Q: The target is a regulatory LuxR family protein from Actinomycetes. Every structure and outcome discussed here is a computer prediction, and no assay has tested any of them.
Target sequence: MRRLGIRDRHWTAVPGKPVSGWNSLTHTEQAIAELVAQGLNNKQVAGRMYLSPHTVAHHLRQAFRKLSIASRVELTRIVIERT
Starting binder sequence: SKAFWARRKREVLEEFERENGLRISEEEKRRIVKYLVELALNPDEERDKKILIELFYVASRILGRENAVALLELMAGYDEDEIEEILEEAERNQ

Predicted structure:
Amino acid sequence: MRRLGIRDRHWTAVPGKPVSGWNSLTHTEQAIAELVAQGLNNKQVAGRMYLSPHTVAHHLRQAFRKLSIASRVELTRIVIERT
Amino acid sequence: SKAFWARRKREVLEEFERENGLRISEEEKRRIVKYLVELALNPDEERDKKILIELFYVASRILGRENAVALLELMAGYDEDEIEEILEEAERNQ
Repeated sequence: MRRLGIRDRHWTAVPGKPVSGWNSLTHTEQAIAELVAQGLNNKQVAGRMYLSPHTVAHHLRQAFRKLSIASRVELTRIVIERT
Repeated sequence: SKAFWARRKREVLEEFERENGLRISEEEKRRIVKYLVELALNPDEERDKKILIELFYVASRILGRENAVALLELMAGYDEDEIEEILEEAERNQ
């Protein structure tokens, strides 16, 4: 009746789990996006997250790709519209 | 796909062109877009710097330095201080 062993794969196949662009971002990418939308530059984000500014830029481009956007302005708008 | 991203990057580049009163030829747009797409799809963080250096060089010749920096901040996720540090590092390693 109940299928306890299937729980390990539930999040990858079950309808209703969010698979939107935002939820495809890693937690790191989400955190970076939120700080960027607050107006922090890459050095400030890097300091807050213990990353290098170069790594921040790389994460930003991964977020752009996953959200199907091409710019910081588009990213900031997405973050603001979610709040 | 590369074609999807080329269109997306070109659309934003054309908006940037209009907002800044620039005139960028079709050939020049293709060159800038090529590097923007290469950087956007590049999975290897170590290769980012090499692609960025080429993009900045091409963009600077076409747009001038200030507009090239603004473009990279808008579309490539870098800021001016990062760009300068990467270029300085590259010169030291030559």
The starting binder is the first reference. One variant carries two edits, F4W and D79E. Phe4, in the binder's first helix, rests against target Ser68, and Asp79, in a loop, hydrogen-bonds to the backbone of target Asn42. What happens?

A: This variant is predicted to bind more weakly, so the reference stands. Trp4 still rests against Ser68. Glu79 keeps the Asn42 hydrogen bond, touches Asn41 and adds a salt bridge with target Arg72, as opposite charges allow. Elsewhere, however, binder Leu39 loses Arg61, and Glu45 loses hydrogen bonds to His54 and Thr55. The two edits came together, so neither can be blamed alone.

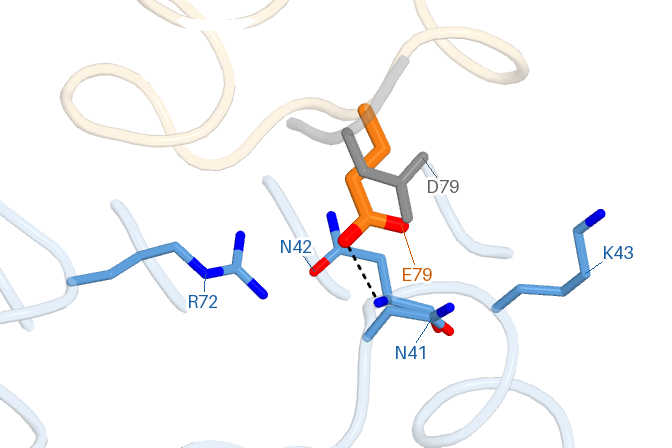
Close-up of D79E with target residues Asn41, Asn42, Lys43 and Arg72; the old side chain is gray, the new one orange and the target blue. In every panel, a dashed line is a polar contact in that particular model; a bond that most other predictions lack is treated as absent in the text.

Q: Next, E73K and A76V, both in the binder's fourth helix. What do the old residues do?

A: Glu73 only grazes target Arg72, while Ala76 hydrogen-bonds to Arg61 through its backbone. With both edits, the variant scores level with the reference, which is kept. Lys73 makes a backbone hydrogen bond to Arg72, but its side chain now has the same charge as that arginine. Val76 loses the hydrogen bond and has only slight contact with Ala57, Arg61 and Phe64. Small gains and losses elsewhere may cancel out, though the contacts don't prove it.

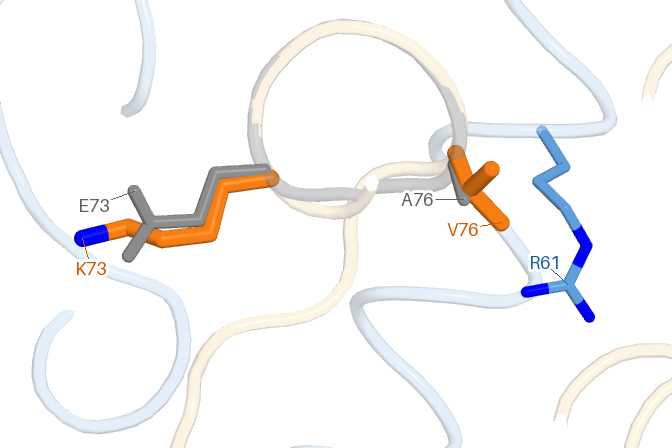
Close-up of A76V and E73K with target Arg61.

Q: Then R8L with A76K. Arg8, in the first helix, forms a salt bridge with target Glu74 and hydrogen-bonds to the backbone of Ser68. Ala76 still offers its backbone to Arg61. How does this pair fare?

A: It is predicted to destabilize the complex severely, and the reference is unchanged. The model finds no reliable placement for the variant, so there are no new contacts to read. Leucine cannot pair with Glu74, and Lys76 would bring positive charge towards Arg61. Either could plausibly hurt, but this variant doesn't separate them.

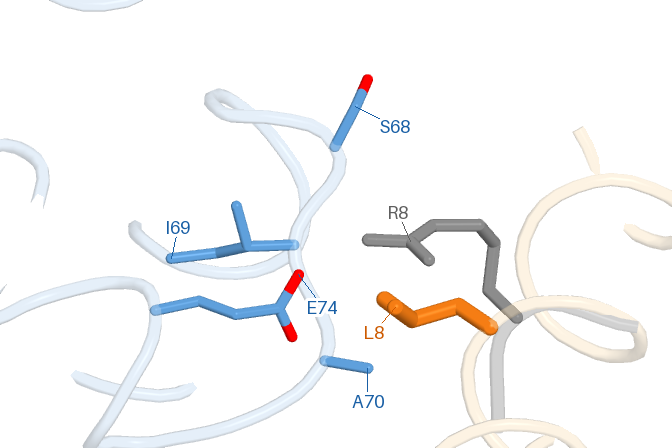
Close-up of R8L, laid onto the earlier design's pose, with target residues Ser68, Ile69, Ala70 and Glu74.

Q: What about L39D and G77E together? Leu39, in the second helix, lies against target Arg61. Gly77, in a loop, gives a backbone hydrogen bond to Asn42.

A: Predicted binding is far weaker, and the reference stays. Again the modelled complex has no dependable arrangement. Asp39 might have been expected to attract Arg61, but any such benefit doesn't rescue the pair. Glu77 puts a large, charged side chain where there was none, which may be the greater problem; the pairing leaves that open.

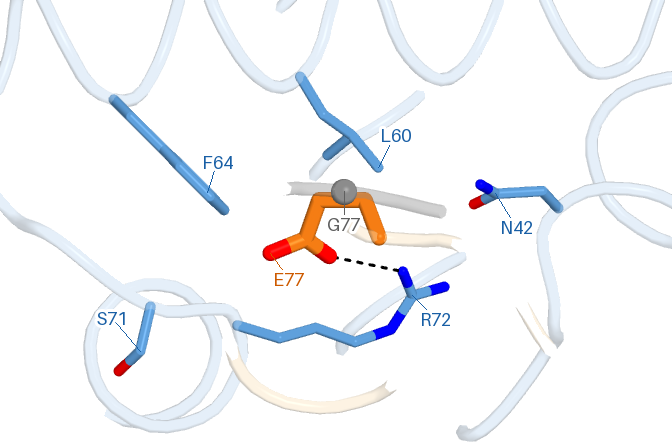
Close-up of G77E with target residues Asn42, Leu60, Phe64, Ser71 and Arg72.

Q: Another pair is L39F and D79A. Leu39 touches Arg61, and Asp79 holds the backbone of Asn42. Does a larger ring make up for a lost acid?

A: Not in the prediction: the variant scores far below the reference, which remains in place. No trustworthy pose emerges, so the new contacts are unknown. Alanine cannot make the side-chain hydrogen bond that Asp79 made, a likely cost, but the effect of Phe39 is mixed in with it.

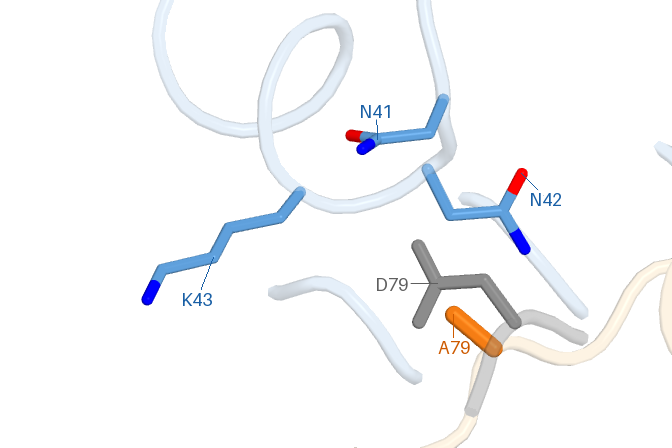
Close-up of D79A with target residues Asn41, Asn42 and Lys43.

Q: Now a single edit, G77A. The glycine's backbone bonds to Asn42. Does adding one methyl group matter?

A: Hardly, overall: predicted binding is about the same, and the reference is not replaced. Ala77 keeps the backbone hydrogen bond and also touches target Leu60 and Phe64, a reasonable match between nonpolar groups. Against that, Glu45 loses its contacts with His54 and its hydrogen bond to Thr55. Binder Ala40 gains a backbone hydrogen bond to Arg65, and Ile86 reaches His54.

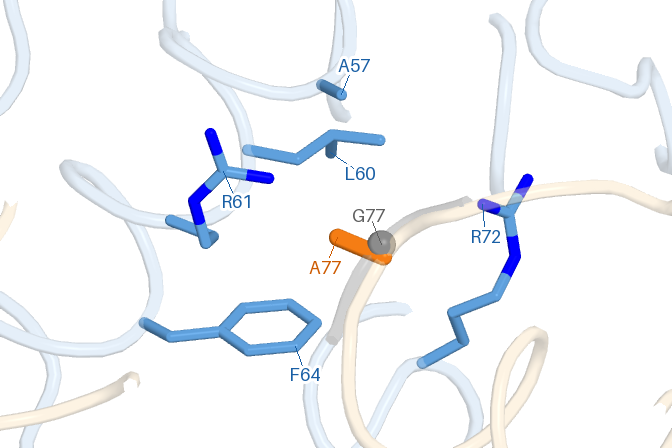
Close-up of G77A with target residues Ala57, Leu60, Arg61, Phe64 and Arg72.

Q: F4Y comes alone. Phe4 sits against Ser68, and tyrosine keeps the ring while adding a hydroxyl. Is that useful beside a serine?

A: The variant is predicted to bind more weakly, so Phe4 stays. Tyr4 does gain a hydrogen bond to the backbone of Ser68 and still touches that residue. But binder Val12 loses Ala70, and Glu45 loses its backbone hydrogen bond to His54 and its contact with Thr55. One new polar contact apparently doesn't repay those losses.

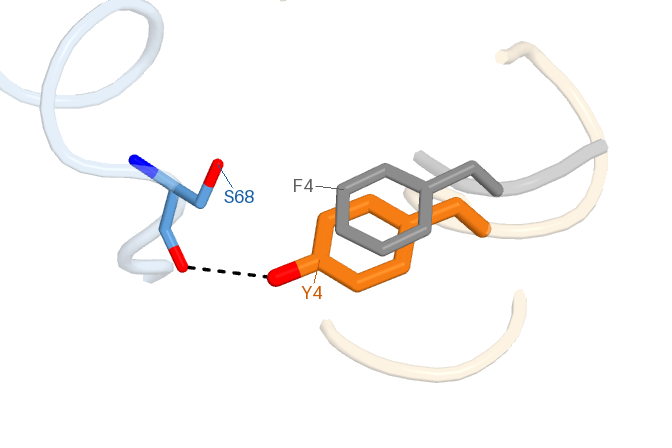
Close-up of F4Y with target Ser68.

Q: And L39F on its own, with Leu39 again starting against Arg61?

A: It is predicted to destabilize the complex, and the reference holds. Phe39 still lies against Arg61, but Tyr78 loses both its hydrogen bond to that arginine and its contact with it, and Val12 loses Ala70. The bulkier ring may disturb its neighbors. The drop is smaller than when L39F came with D79A, which hints that losing Asp79 carries a cost of its own.

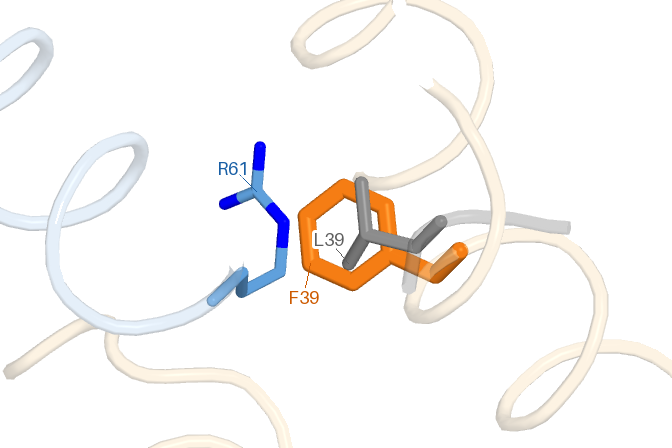
Close-up of L39F with target Arg61.

Q: Next are D48A and L74Y. What is at stake?

A: A good deal of contact. Asp48, in the third helix, forms a salt bridge with Arg61, hydrogen-bonds to His58 and touches His54. Leu74, in the fourth, lies against Ser71 and Val73, with a backbone-to-backbone hydrogen bond to Arg72. The pair scores far below the reference, which is retained, and the model cannot place the variant confidently. Ala48 has no charge to offer Arg61, a probable loss; whether Tyr74 also harms can't be told from this pair.

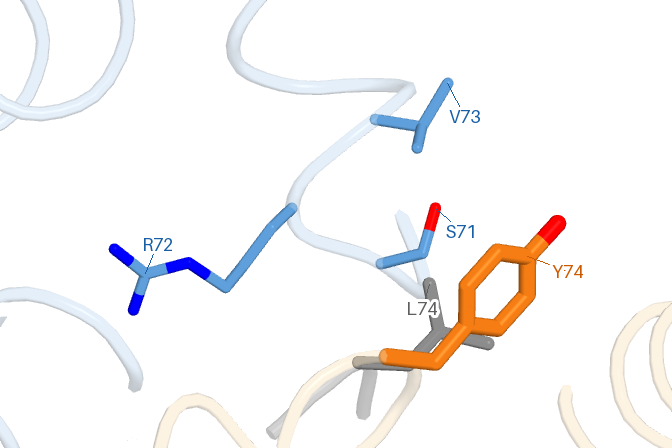
Close-up of L74Y with target residues Ser71, Arg72 and Val73.

Q: What about L39W with E82N? Leu39 covers part of Arg61. Glu82, in the fifth helix, hydrogen-bonds to Asn42 and the backbone of His54, and touches Pro53.

A: Predicted binding is weaker, and the reference is unchanged. Trp39 still meets Arg61, and Asn82 keeps its hydrogen bond to target Asn42 but loses Pro53 and His54. Glu45 also lets go of His54, and Val12 of Ala70. Binder Asn42 gains a backbone hydrogen bond to Arg61, and Ile86 touches His54. The shorter, neutral Asn82 probably reaches less, but Trp39 may share the blame.

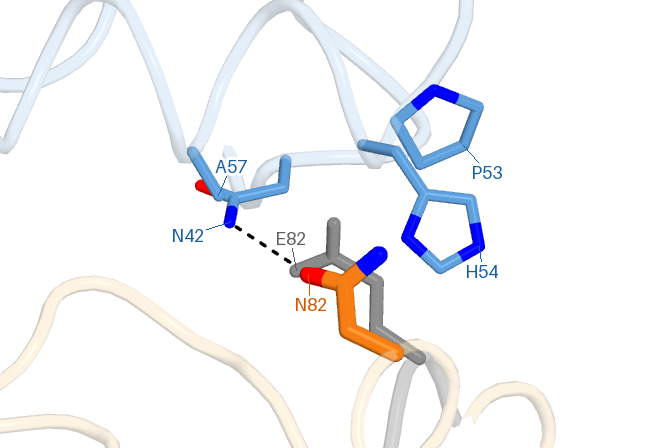
Close-up of E82N with target residues Asn42, Pro53, His54 and Ala57.

Q: A40L is another single edit. Ala40, in the second helix, has only slight contact with target Arg61, Gln62 and Arg65. Can leucine do more there?

A: Yes: this variant is predicted to bind more tightly, and it becomes the new reference. Leu40 rests against both Arg61 and Arg65. A larger nonpolar side chain can probably cover the carbon-rich stretches of those arginines, which alanine is too small to do.

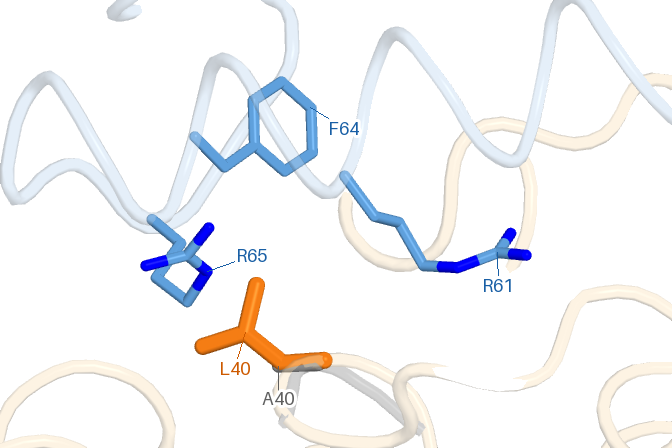
Close-up of A40L with target residues Arg61, Phe64 and Arg65.

Q: With Leu40 in place, W5V trims the first helix. Trp5 touches Arg65, Ser68 and Ile69. Is valine enough?

A: Predicted binding falls a long way, so the Leu40 reference stays. The complex no longer settles into a believable pose. Valine is nonpolar too, but much smaller and not aromatic, so it probably cannot span the surface that tryptophan covers.

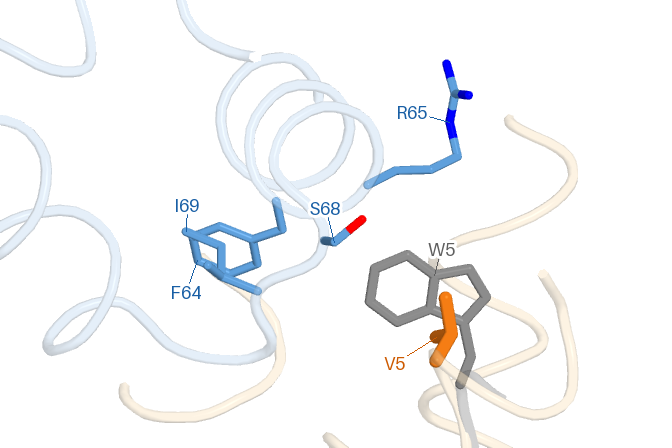
Close-up of W5V, laid onto the earlier design's pose, with target residues Phe64, Arg65, Ser68 and Ile69.

Q: Then E73D and E82D, each shortening an acid by one carbon. Glu73 has slight contact with Arg72, and Glu82 bonds to Asn42 and His54 and touches Pro53. What follows?

A: The variant is predicted to stabilize the complex strongly, and it is the new reference, carrying Leu40, Asp73 and Asp82. Asp73 forms a salt bridge with Arg72 plus a backbone hydrogen bond to it. Asp82 keeps the Asn42 hydrogen bond but gives up Pro53 and His54. The new charge pairing is the likelier source of the gain, though the two edits were not separated here.

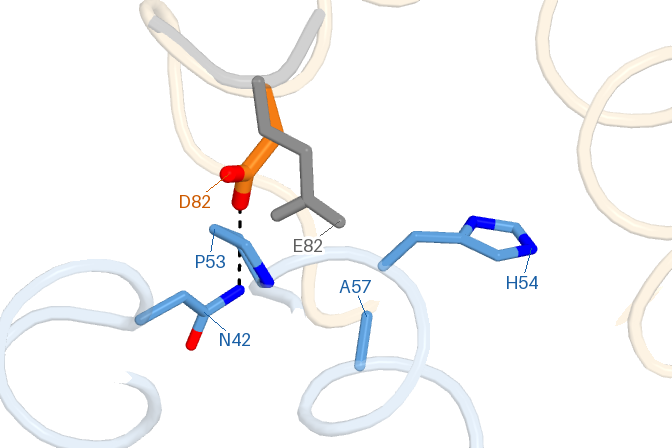
Close-up of E82D with target residues Asn42, Pro53, His54 and Ala57.

Q: L40A takes position 40 back to alanine in this new setting. Leu40 lies against Arg61 and Arg65. Does it still matter?

A: Very much: the variant scores far below the reference, so Leu40 stays. Ala40 has only a faint contact with Arg65. New contacts from Asp48 to Arg61, Asp81 to Lys43 and Asp82 to Asn42 don't compensate. The result agrees with the earlier gain from leucine, and lost nonpolar cover is again the probable reason.

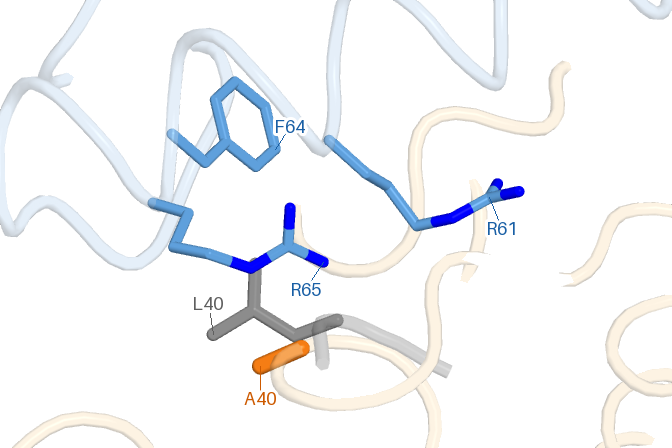
Close-up of L40A with target residues Arg61, Phe64 and Arg65.

Q: G77S revisits the loop. Gly77 now makes backbone hydrogen bonds to both Asn42 and Arg72. Is a small polar side chain acceptable?

A: Not by this prediction, which puts binding far weaker; glycine is kept. The model gives no reliable pose. Alanine made little difference here in the starting design, so size alone is a poor explanation, and the available contacts don't supply a better one.

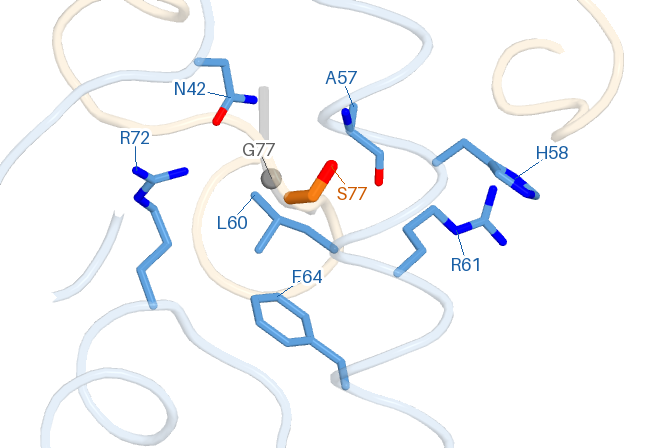
Close-up of G77S with target residues Asn42, Ala57, His58, Leu60, Arg61, Phe64 and Arg72.

Q: L40H puts a ring at position 40, where leucine touches Arg61 and Arg65. How does it do?

A: It is predicted to destabilize the complex greatly, and the reference stays. His40 touches Phe64 and Arg65 but loses Arg61, while Phe4 loses Ser68. Histidine is polar and can carry positive charge, so it is probably a poorer neighbor for two arginines than leucine.

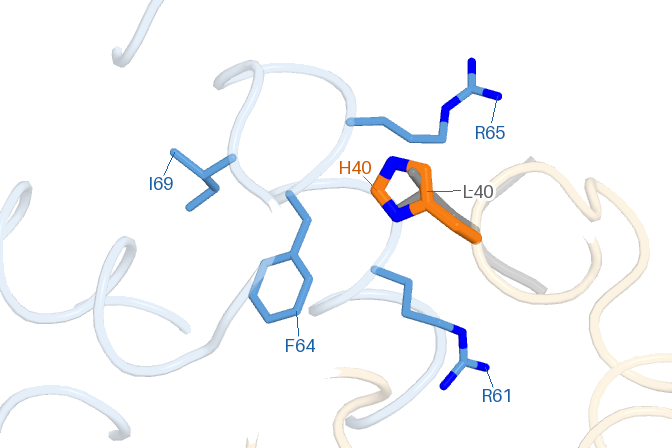
Close-up of L40H with target residues Arg61, Phe64, Arg65 and Ile69.

Q: D48E keeps the acid but lengthens it. Asp48 pairs with Arg61 and hydrogen-bonds to His58. Does the extra reach help?

A: No; the variant scores below the reference, and Asp48 remains. Glu48 keeps both interactions and adds contact with His58, while Asp82 touches Asn42. Nothing in these contacts explains the decline. The position seems sensitive to length as well as charge.

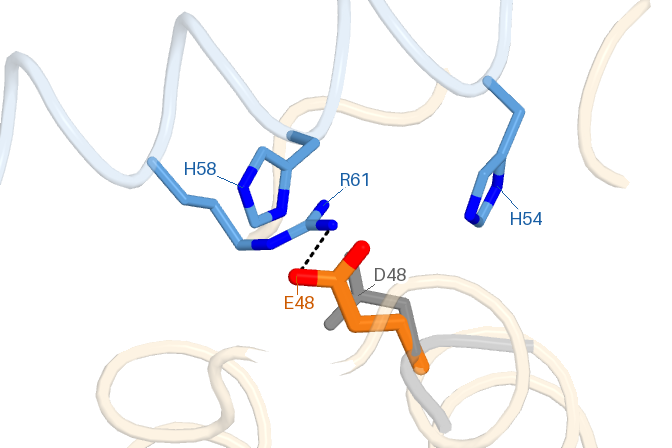
Close-up of D48E with target residues His54, His58 and Arg61.

Q: Last, D73Q. Asp73 has its salt bridge and backbone hydrogen bond to Arg72. Can a neutral side chain stand in?

A: Predicted binding is weaker, and Asp73 is kept. Gln73 has only marginal contact with Arg72, although Leu39 gains a backbone hydrogen bond to Arg61. Glutamine has no negative charge to pair with the arginine, the likely reason for the drop.

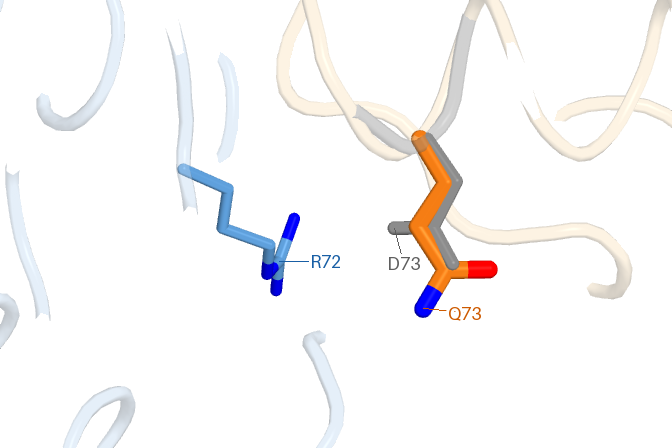
Close-up of D73Q with target Arg72.

Q: Which design finishes as the best?

A: The reference with A40L, E73D and E82D. It is predicted to bind far more tightly than the starting design, with a confidently modelled interface.
Final binder sequence: SKAFWARRKREVLEEFERENGLRISEEEKRRIVKYLVELLLNPDEERDKKILIELFYVASRILGRENAVALLDLMAGYDEDDIEEILEEAERNQ

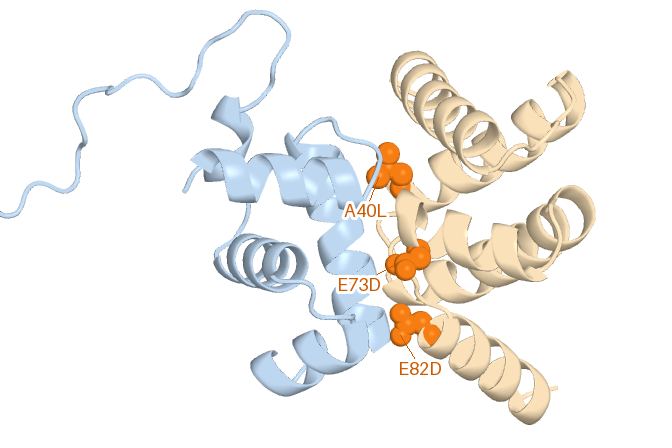
The whole final complex, with the target pale blue, the binder pale orange and the side chains that differ from the start as orange spheres.

Q: What, then, does this target want from a binder?

A: The predictions favor nonpolar cover over its arginines, with acids placed to pair with them. Position 40 gives the clearest lesson: leucine against Arg61 and Arg65 outscores both alanine and histidine. At position 39, leucine is also preferred. Phenylalanine alone is worse, and tryptophan and aspartate did poorly in pairs.

Acids suit positions 48 and 73. Asp48 meets Arg61 and His58, and glutamate there scores lower. Asp73 pairs with Arg72, and glutamine is weaker. Asp82 keeps a hydrogen bond to Asn42, but its own share of the improvement is unknown. Asp79 looked useful in the starting design, though its evidence comes mostly from paired edits.

Along the Ser68 to Ala70 stretch, the predictions favor aromatic residues at positions 4 and 5: Phe4 over tyrosine, and Trp5 strongly over valine. Arg8 faces Glu74, so a positive charge makes sense there, but its replacement was tested only alongside another edit.

Finally, positions 76 and 77 contribute through their backbones. Keeping Ala76 and Gly77 is the cautious choice: alanine at 77 was neutral in the starting design, but serine was much worse later. What to avoid is a small or polar residue at position 40, a neutral one at 73, a trimmed Trp5, and the assumption that an added contact means a better predicted complex.